# Mutating an antibody Fv against the THUMP domain of a ribosomal RNA methyltransferase

Target, the THUMP domain of ribosomal RNA large subunit methyltransferase K/L from Desulfotalea psychrophila: TGYRACLWSRFSSRILLKLSQFEVNSEDDLYQNSFTYDWHQHMSWKTTFAIDCTLSADATVGHSQFAALRIKDGIVDRFKEDGDERPSVKTTQPDVRFHIHVSGNEGTLYLDL

Starting Fv: VH: QVQLVQSGAEVKKPGSSVKVSCKASGGSSSSAVISWVRQAPGQGLEWMGWIKLYGGKKNYAQKFQGRVIITADESSNTAYMELNSLKSEDTAVYYCAKVEIWISYDGKEVVATGLDIWGQGTMVTVSS VL: DIVLTQTPLSLPVSLGDQASISCRSSQSLVNSDGKNLLHWYLQKPGQSPKLLIYKASNRASGVPDRFSGSGSGTDFTLKISRVEAEDLGVYFCSQSLQGYTFTFGAGTKLELK

Computed backbone of the complex, before any changes:
Amino acid sequence: TGYRACLWSRFSSRILLKLSQFEVNSEDDLYQNSFTYDWHQHMSWKTTFAIDCTLSADATVGHSQFAALRIKDGIVDRFKEDGDERPSVKTTQPDVRFHIHVSGNEGTLYLDL
Amino acid sequence: QVQLVQSGAEVKKPGSSVKVSCKASGGSSSSAVISWVRQAPGQGLEWMGWIKLYGGKKNYAQKFQGRVIITADESSNTAYMELNSLKSEDTAVYYCAKVEIWISYDGKEVVATGLDIWGQGTMVTVSS
Amino acid sequence: DIVLTQTPLSLPVSLGDQASISCRSSQSLVNSDGKNLLHWYLQKPGQSPKLLIYKASNRASGVPDRFSGSGSGTDFTLKISRVEAEDLGVYFCSQSLQGYTFTFGAGTKLELK
């Protein structure tokens, strides 16, 4: 496999590959960082995807569902800006799943393997 | 941590054309937006156009419309700028630079917020 | 076309001086979110330009806090609180109000007296 930064064995319940880390002072920062991220590394507009979100108690954003929505909005708007159609969200058996974790003002984006 | 590396200096005769390459590597390079900017000796900066490395959407400055061709090769993350019908006033350093993008919070407007990473420049000299 | 007028075109200084450079736009540079799409670059002799300030007042990564940008609408200022030798070169303002297009001011040469 091409994923060498994985901190978890394949036998754990979850294997996450760190993709990016950025400052988050608001939900707007999640949207901006999502919009600017290079999603084409992992998916095309034909790829179905899902976003999971976890927040630490000290996170600068307060609602995981809104945080996940902001990341999703950024993905969709980036594909549209690049001249593609909108990729579809699929909560069950997506082609690719991403995870965003926010601790304090630090957001970390992962690929869920 | 995108890096932009340009092709080497060129000497050209009037009437010919030149093609300068700009290879993007690192970070978010595969979806980068690349701008071309030139600078004649002792003069200011002049914007020429932009291209998205993914998908190839592009736009040209009006002054260069019809003489400049900007292209991209997705497989090598490389942008190219070709300038045709060269004249002595086209003597300049040609830069590629990465456009930093920003989207309005309602999603309705996308703009540039600067050229944050620049290539090293390519000197093109046009003389007989 | 949006025209940017920089003043002065040449600014002789001594090291340690405060320096102030003006950029005036032929049109307002305020976008739909109220952001001023005016940016500043420094080009040192023999080097590529380097982004200093974006969106009027935000310092780019690694730019010392002696550089500050201010202004709104059509009138903008770059200030250097204490000029150092490494600050010498040509300063350009630039606008990006329309999509990914740019225009540049003519430049201000900061040079020793």

The site was largely helical and acidic, running from target D28 to Q41 and from R70 to D84, with D38, G83 and D84 in loops. Heavy CDR-H1 met target D38 and R78, CDR-H2 faced H40, E81, D82 and D84, and CDR-H3 lay across Y31, Q32 and F35.

All structures and outcomes reflect a model's predictions, not laboratory measurements. Numbering is sequential along each chain. Binder residues are marked heavy or light, and unmarked residues are the target's.

## Heavy Y54->N

The mutant with heavy Y54->N was expected to bind less avidly than the starting design, which remained the working design. The CDR-H2 tyrosine had rested against H40, D82 and D84 and hydrogen-bonded to D84. Asparagine is probably too short to span these residues, but no reliable pose emerged to confirm this.

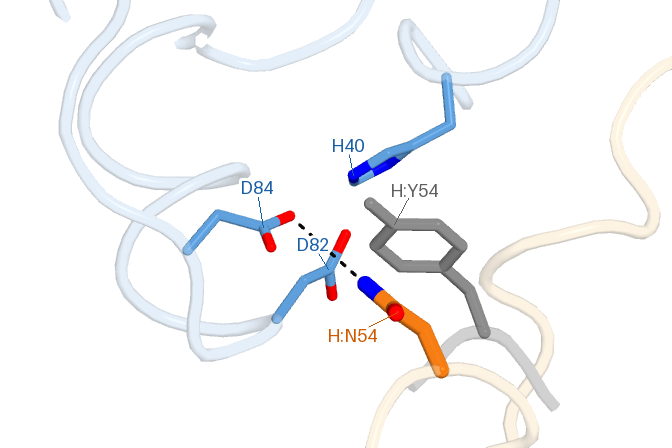
Heavy Y54->N near target H40, D82 and D84, with the old side chain gray, the new one orange and target residues blue. Each close-up shows one of several predicted models, with close polar atoms joined by dashes; the text counts only contacts that most of the models share.

## Heavy I103->P/Y105->K

Introducing heavy I103->P/Y105->K was predicted to raise binding, and this mutant became the working design. In CDR-H3, proline kept the isoleucine's contacts with Y31 and F35 and its backbone hydrogen bond to Q32, while trading contact with D77 for Q32. Lysine, like tyrosine, lay against D28. Heavy W102 also reached T36, and light D33 hydrogen-bonded to Q32. A stiffer loop or a positive charge near D28 may have helped, but the mutations were not tested separately.

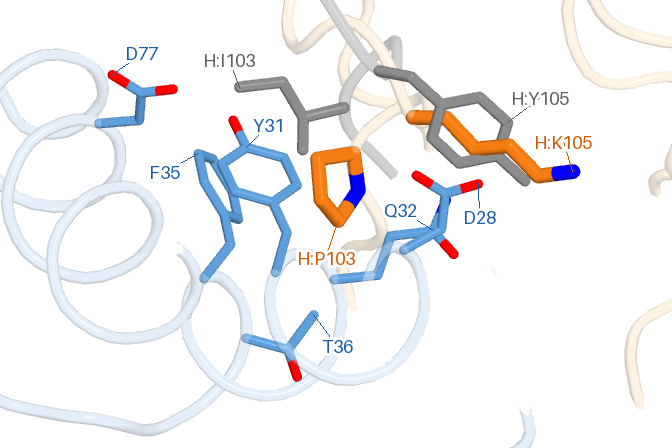
Heavy I103->P/Y105->K with target D28, Y31, Q32, F35, T36 and D77.

## Heavy G55->K

Heavy G55->K presumably made the binder superior to the working design, and it was carried forward. The CDR-H2 glycine had made no lasting contact. Lysine formed a salt bridge with D84 and a hydrogen bond to the G83 backbone, suggesting that a long, positive side chain suited this acidic loop.

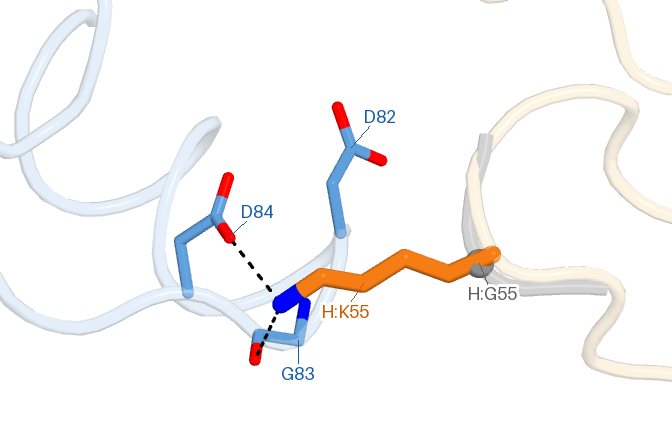
Heavy G55->K with target D82, G83 and D84.

## Heavy S31->T/I101->F

Predicted binding improved after heavy S31->T/I101->F, and both mutations joined the working design. In CDR-H1, threonine preserved the serine's hydrogen bonds to D38 and R78 and added packing against D38 and H40. In CDR-H3, phenylalanine extended the isoleucine's F35 contact to T36 and R78. Together, these gains apparently outweighed the loss of the heavy S30 hydrogen bond to D38 and the heavy K52 salt bridge with D82.

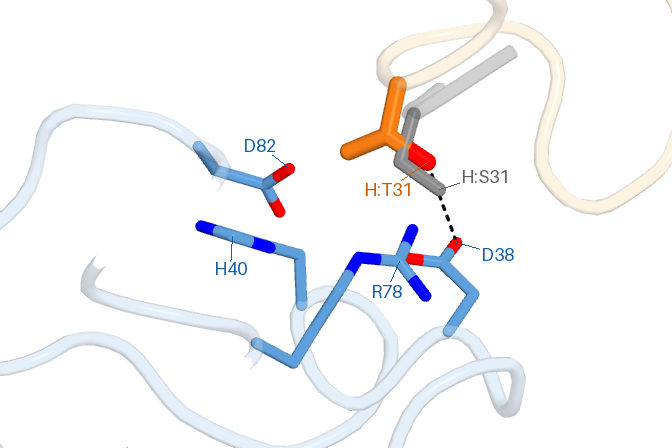
Heavy S31->T with target D38, H40, R78 and D82.

## Heavy Y54->H/K55->V

The modelled interface after heavy Y54->H/K55->V was plausibly less stable, so the working design stood. Histidine still touched D82 and hydrogen-bonded to D84 but fell short of H40. Valine touched G83 without the lysine's hydrogen bond or its salt bridge to D84. Either loss could have contributed.

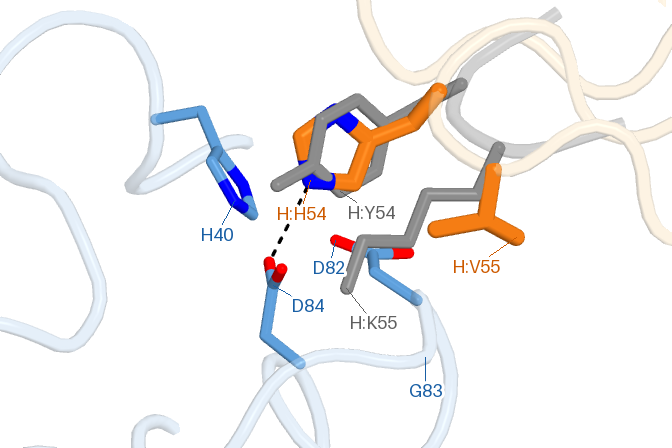
Heavy Y54->H/K55->V with target H40, D82, G83 and D84.

## Heavy T31->L/light D33->G

The mutant with heavy T31->L/light D33->G was expected to bind far less avidly than the working design and was dropped. Leucine still lay against D38 and H40 but, lacking a hydroxyl, lost the hydrogen bonds to D38 and R78. Glycine removed the CDR-L1 hydrogen bond to Q32. Both changes stripped away polar anchors, a likely cause of the decline.

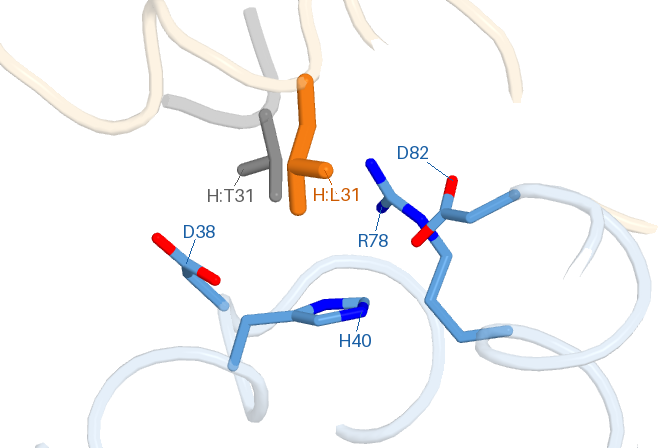
Heavy T31->L with target D38, H40, R78 and D82.

## Heavy S28->R/Y54->Q

Introducing heavy S28->R/Y54->Q was predicted to lower binding sharply, and neither mutation was kept. In CDR-H1, arginine replaced the serine's hydrogen bond to D38 with a salt bridge and reached Q41. Glutamine hydrogen-bonded to D84 but lost the tyrosine's packing against H40, D82 and D84, which the new salt bridge may have failed to offset.

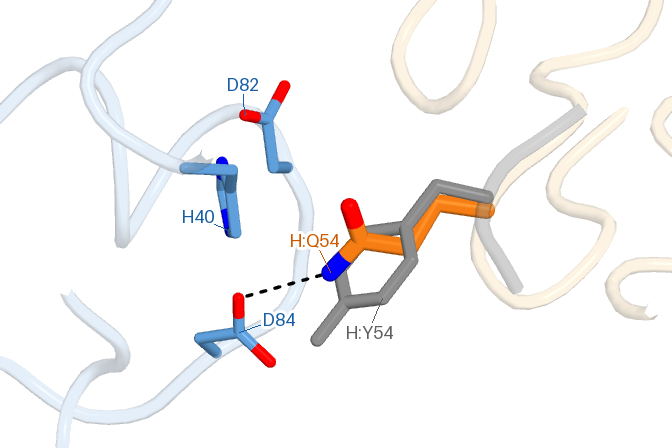
Heavy Y54->Q with target H40, D82 and D84.

## Heavy Y54->S/G107->M

Heavy Y54->S/G107->M presumably made the binder far inferior to the working design, and it was discarded. Serine removed the aromatic ring, while methionine added bulk where the CDR-H3 glycine had only grazed Y31 and D77. The mutant could not be placed confidently, leaving the cause unresolved.

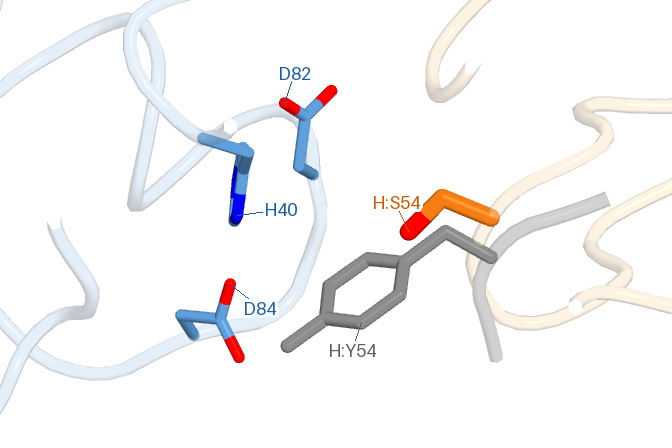
Heavy Y54->S with target H40, D82 and D84.

## Heavy T31->R/W102->L

Predicted binding deteriorated after heavy T31->R/W102->L, and the working design was retained. Arginine gained a salt bridge with D82 but gave up the hydrogen bonds to D38 and R78. In CDR-H3, leucine only brushed Q32 and T36, where tryptophan had covered both along with N33. Heavy K105 also paired with D28, yet the added salt bridges apparently did not compensate.

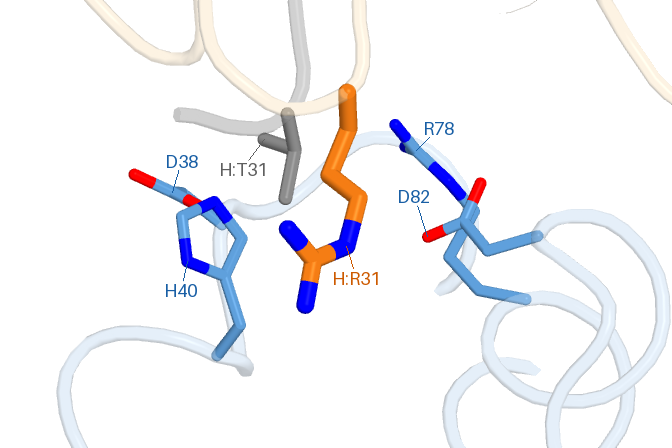
Heavy T31->R with target D38, H40, R78 and D82.

## Heavy S28->K/G107->P

The modelled interface after heavy S28->K/G107->P was plausibly much less stable, and the mutant was set aside. Lysine touched Q41 but lost the serine's hold on D38. Proline made no lasting contact, while heavy P103 lost its hydrogen bond to Q32 and heavy K105 left D28. Replacing the flexible glycine may have distorted CDR-H3.

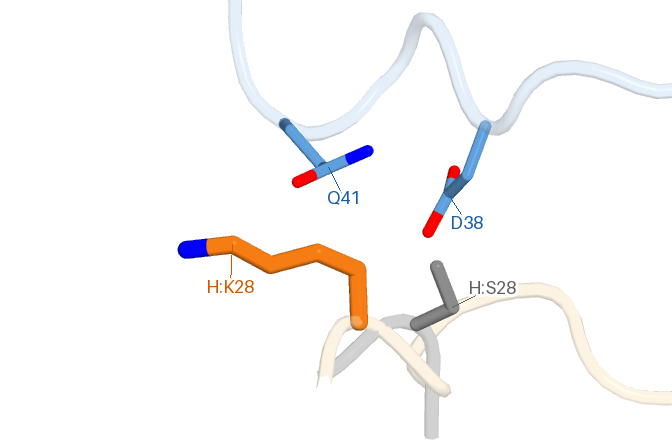
Heavy S28->K with target D38 and Q41.

## Heavy W102->F

The mutant with heavy W102->F was expected to bind less avidly than the working design, so tryptophan stayed. Phenylalanine retained Q32 and T36 but missed N33, suggesting that this helix face favored the larger ring. Heavy F101 also lost T36, although that contact vanished in many unrelated mutants and explained little by itself.

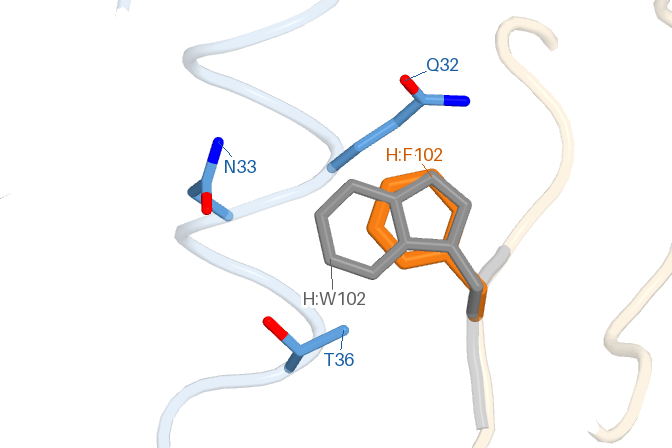
Heavy W102->F with target Q32, N33 and T36.

## Heavy W102->T/S104->V

Introducing heavy W102->T/S104->V was predicted to lower binding greatly, and the pair was not adopted. Threonine offered a hydrogen bond to Q32 in place of the tryptophan's broad packing. Valine lost the serine's marginal contact with Y31 and Q32. Heavy K105 also lost D28 and a backbone hydrogen bond to R70, consistent with a loosened CDR-H3.

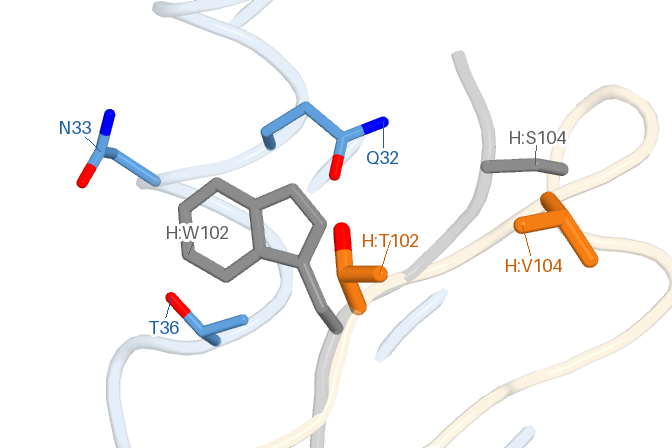
Heavy W102->T/S104->V with target Q32, N33 and T36.

## Heavy S104->T/G107->P

Heavy S104->T/G107->P presumably left the binder far inferior to the working design, which was unchanged. Threonine only skimmed Y31, and proline again lost the glycine's faint contacts. Heavy K105 exchanged its packing against D28 for a salt bridge and lost R70. Neither original residue had touched the target much, so altered loop shape was a possible cause.

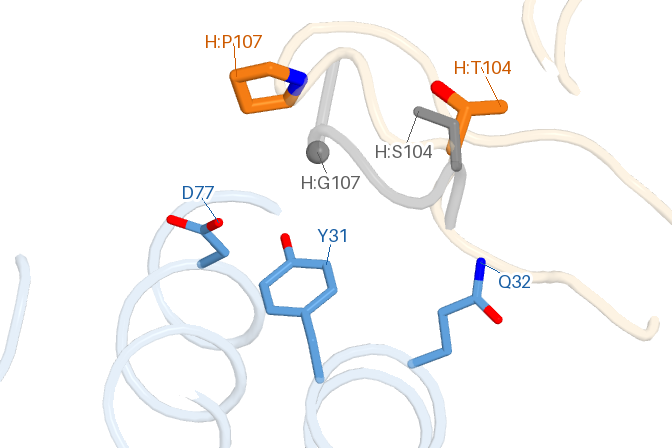
Heavy S104->T/G107->P with target Y31, Q32 and D77.

## Heavy Y54->R/K105->L

Predicted binding deteriorated markedly after heavy Y54->R/K105->L, and both mutations were dropped. Arginine touched H40 and formed a salt bridge with D84 but no longer lay against D82. Leucine contacted D28 and Q32 but lacked the lysine's charge and backbone hydrogen bond to R70. Light D33 also lost Q32, so the cost may have been spread across several loops.

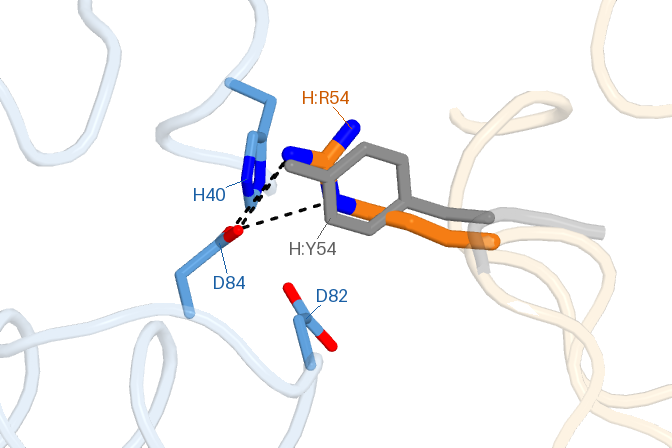
Heavy Y54->R with target H40, D82 and D84.

## Heavy Y54->R/G107->S

The modelled interface after heavy Y54->R/G107->S was plausibly far less stable, leaving the working design in place. Arginine hydrogen-bonded to H40 and paired with D84, and serine gained a hydrogen bond to Y31. These gains did not explain the outcome. The missing tyrosine ring or reduced CDR-H3 flexibility may have mattered more.

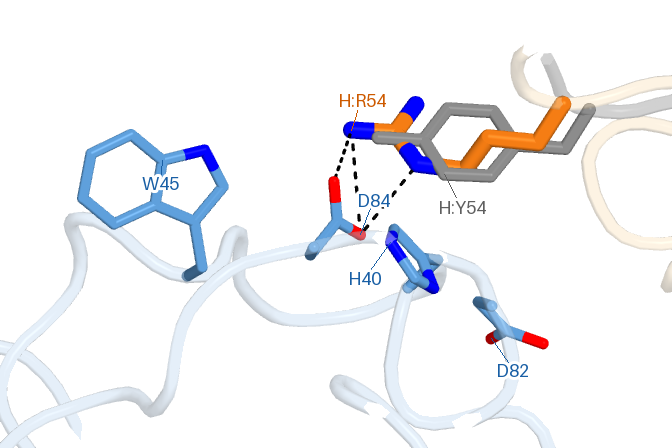
Heavy Y54->R with target H40, W45, D82 and D84.

## Heavy V110->R

The mutant with heavy V110->R was expected to bind far less avidly than the working design and was not kept. The CDR-H3 valine had nestled against F35 and E81. Arginine kept F35 but brought its positive charge close to R78, and heavy F101 lost F35, T36 and R78. Repulsion and crowding probably disrupted this patch.

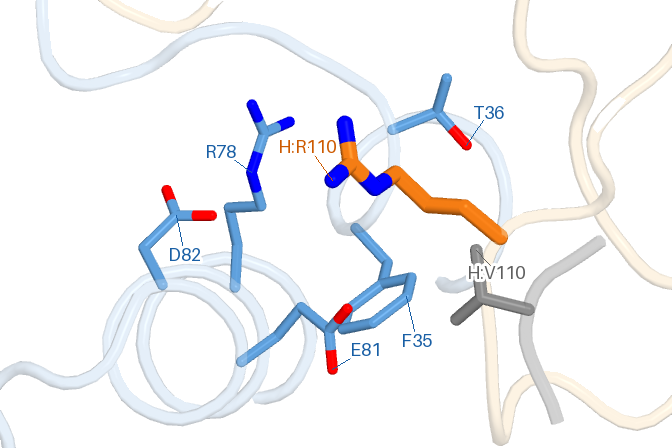
Heavy V110->R with target F35, T36, R78, E81 and D82, the old binder superimposed on the new pose.

## Heavy K52->D/light D33->H

Introducing heavy K52->D/light D33->H was predicted to lower binding severely, and the working design stood. The CDR-H2 lysine had held E81 through a salt bridge and a hydrogen bond to its backbone, and the light-chain aspartate had hydrogen-bonded to Q32. An acid facing E81 and D82 would likely be repelled, but no dependable pose was available to check this.

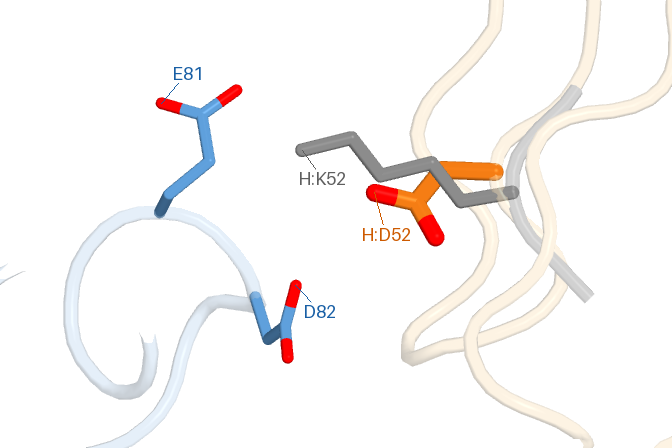
Heavy K52->D with target E81 and D82, the mutant superimposed on the earlier design's pose.

## The final design

The best design carried heavy S31->T/G55->K/I101->F/I103->P/Y105->K. It had a confidently modelled interface and was predicted to bind far better than the starting Fv.

Final Fv: VH: QVQLVQSGAEVKKPGSSVKVSCKASGGSSSTAVISWVRQAPGQGLEWMGWIKLYKGKKNYAQKFQGRVIITADESSNTAYMELNSLKSEDTAVYYCAKVEFWPSKDGKEVVATGLDIWGQGTMVTVSS VL: DIVLTQTPLSLPVSLGDQASISCRSSQSLVNSDGKNLLHWYLQKPGQSPKLLIYKASNRASGVPDRFSGSGSGTDFTLKISRVEAEDLGVYFCSQSLQGYTFTFGAGTKLELK

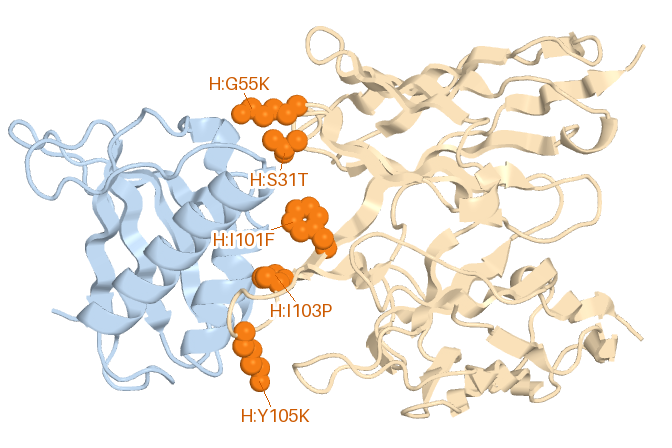
The final complex, with the target pale blue, the binder pale orange and side chains that differ from the start as orange spheres.

## What the target wants from a binder

On the helix bearing Y31 to T36, the predictions favored close-fitting rings: heavy F101, W102 and P103, with compact heavy V110 beside F35. Along the acidic stretch from E81 to D84, they favored lysines at heavy 52 and 55 and a tyrosine at heavy 54 spanning H40, D82 and D84. Small hydroxyl side chains at heavy 28 and 31 held D38, the latter also R78. Heavy K105 lay against D28, while light D33 and light Y100 hydrogen-bonded to Q32 and E81.

The predictions disfavored shrinking heavy Y54 or W102 and placing arginine at heavy 110, near R78. Mutants with an acid at heavy 52 or a replacement for heavy S104 or G107 also fared poorly, although those changes were tested only in pairs. Positive charge appeared most useful when it reached an acid without displacing existing packing or hydrogen bonds.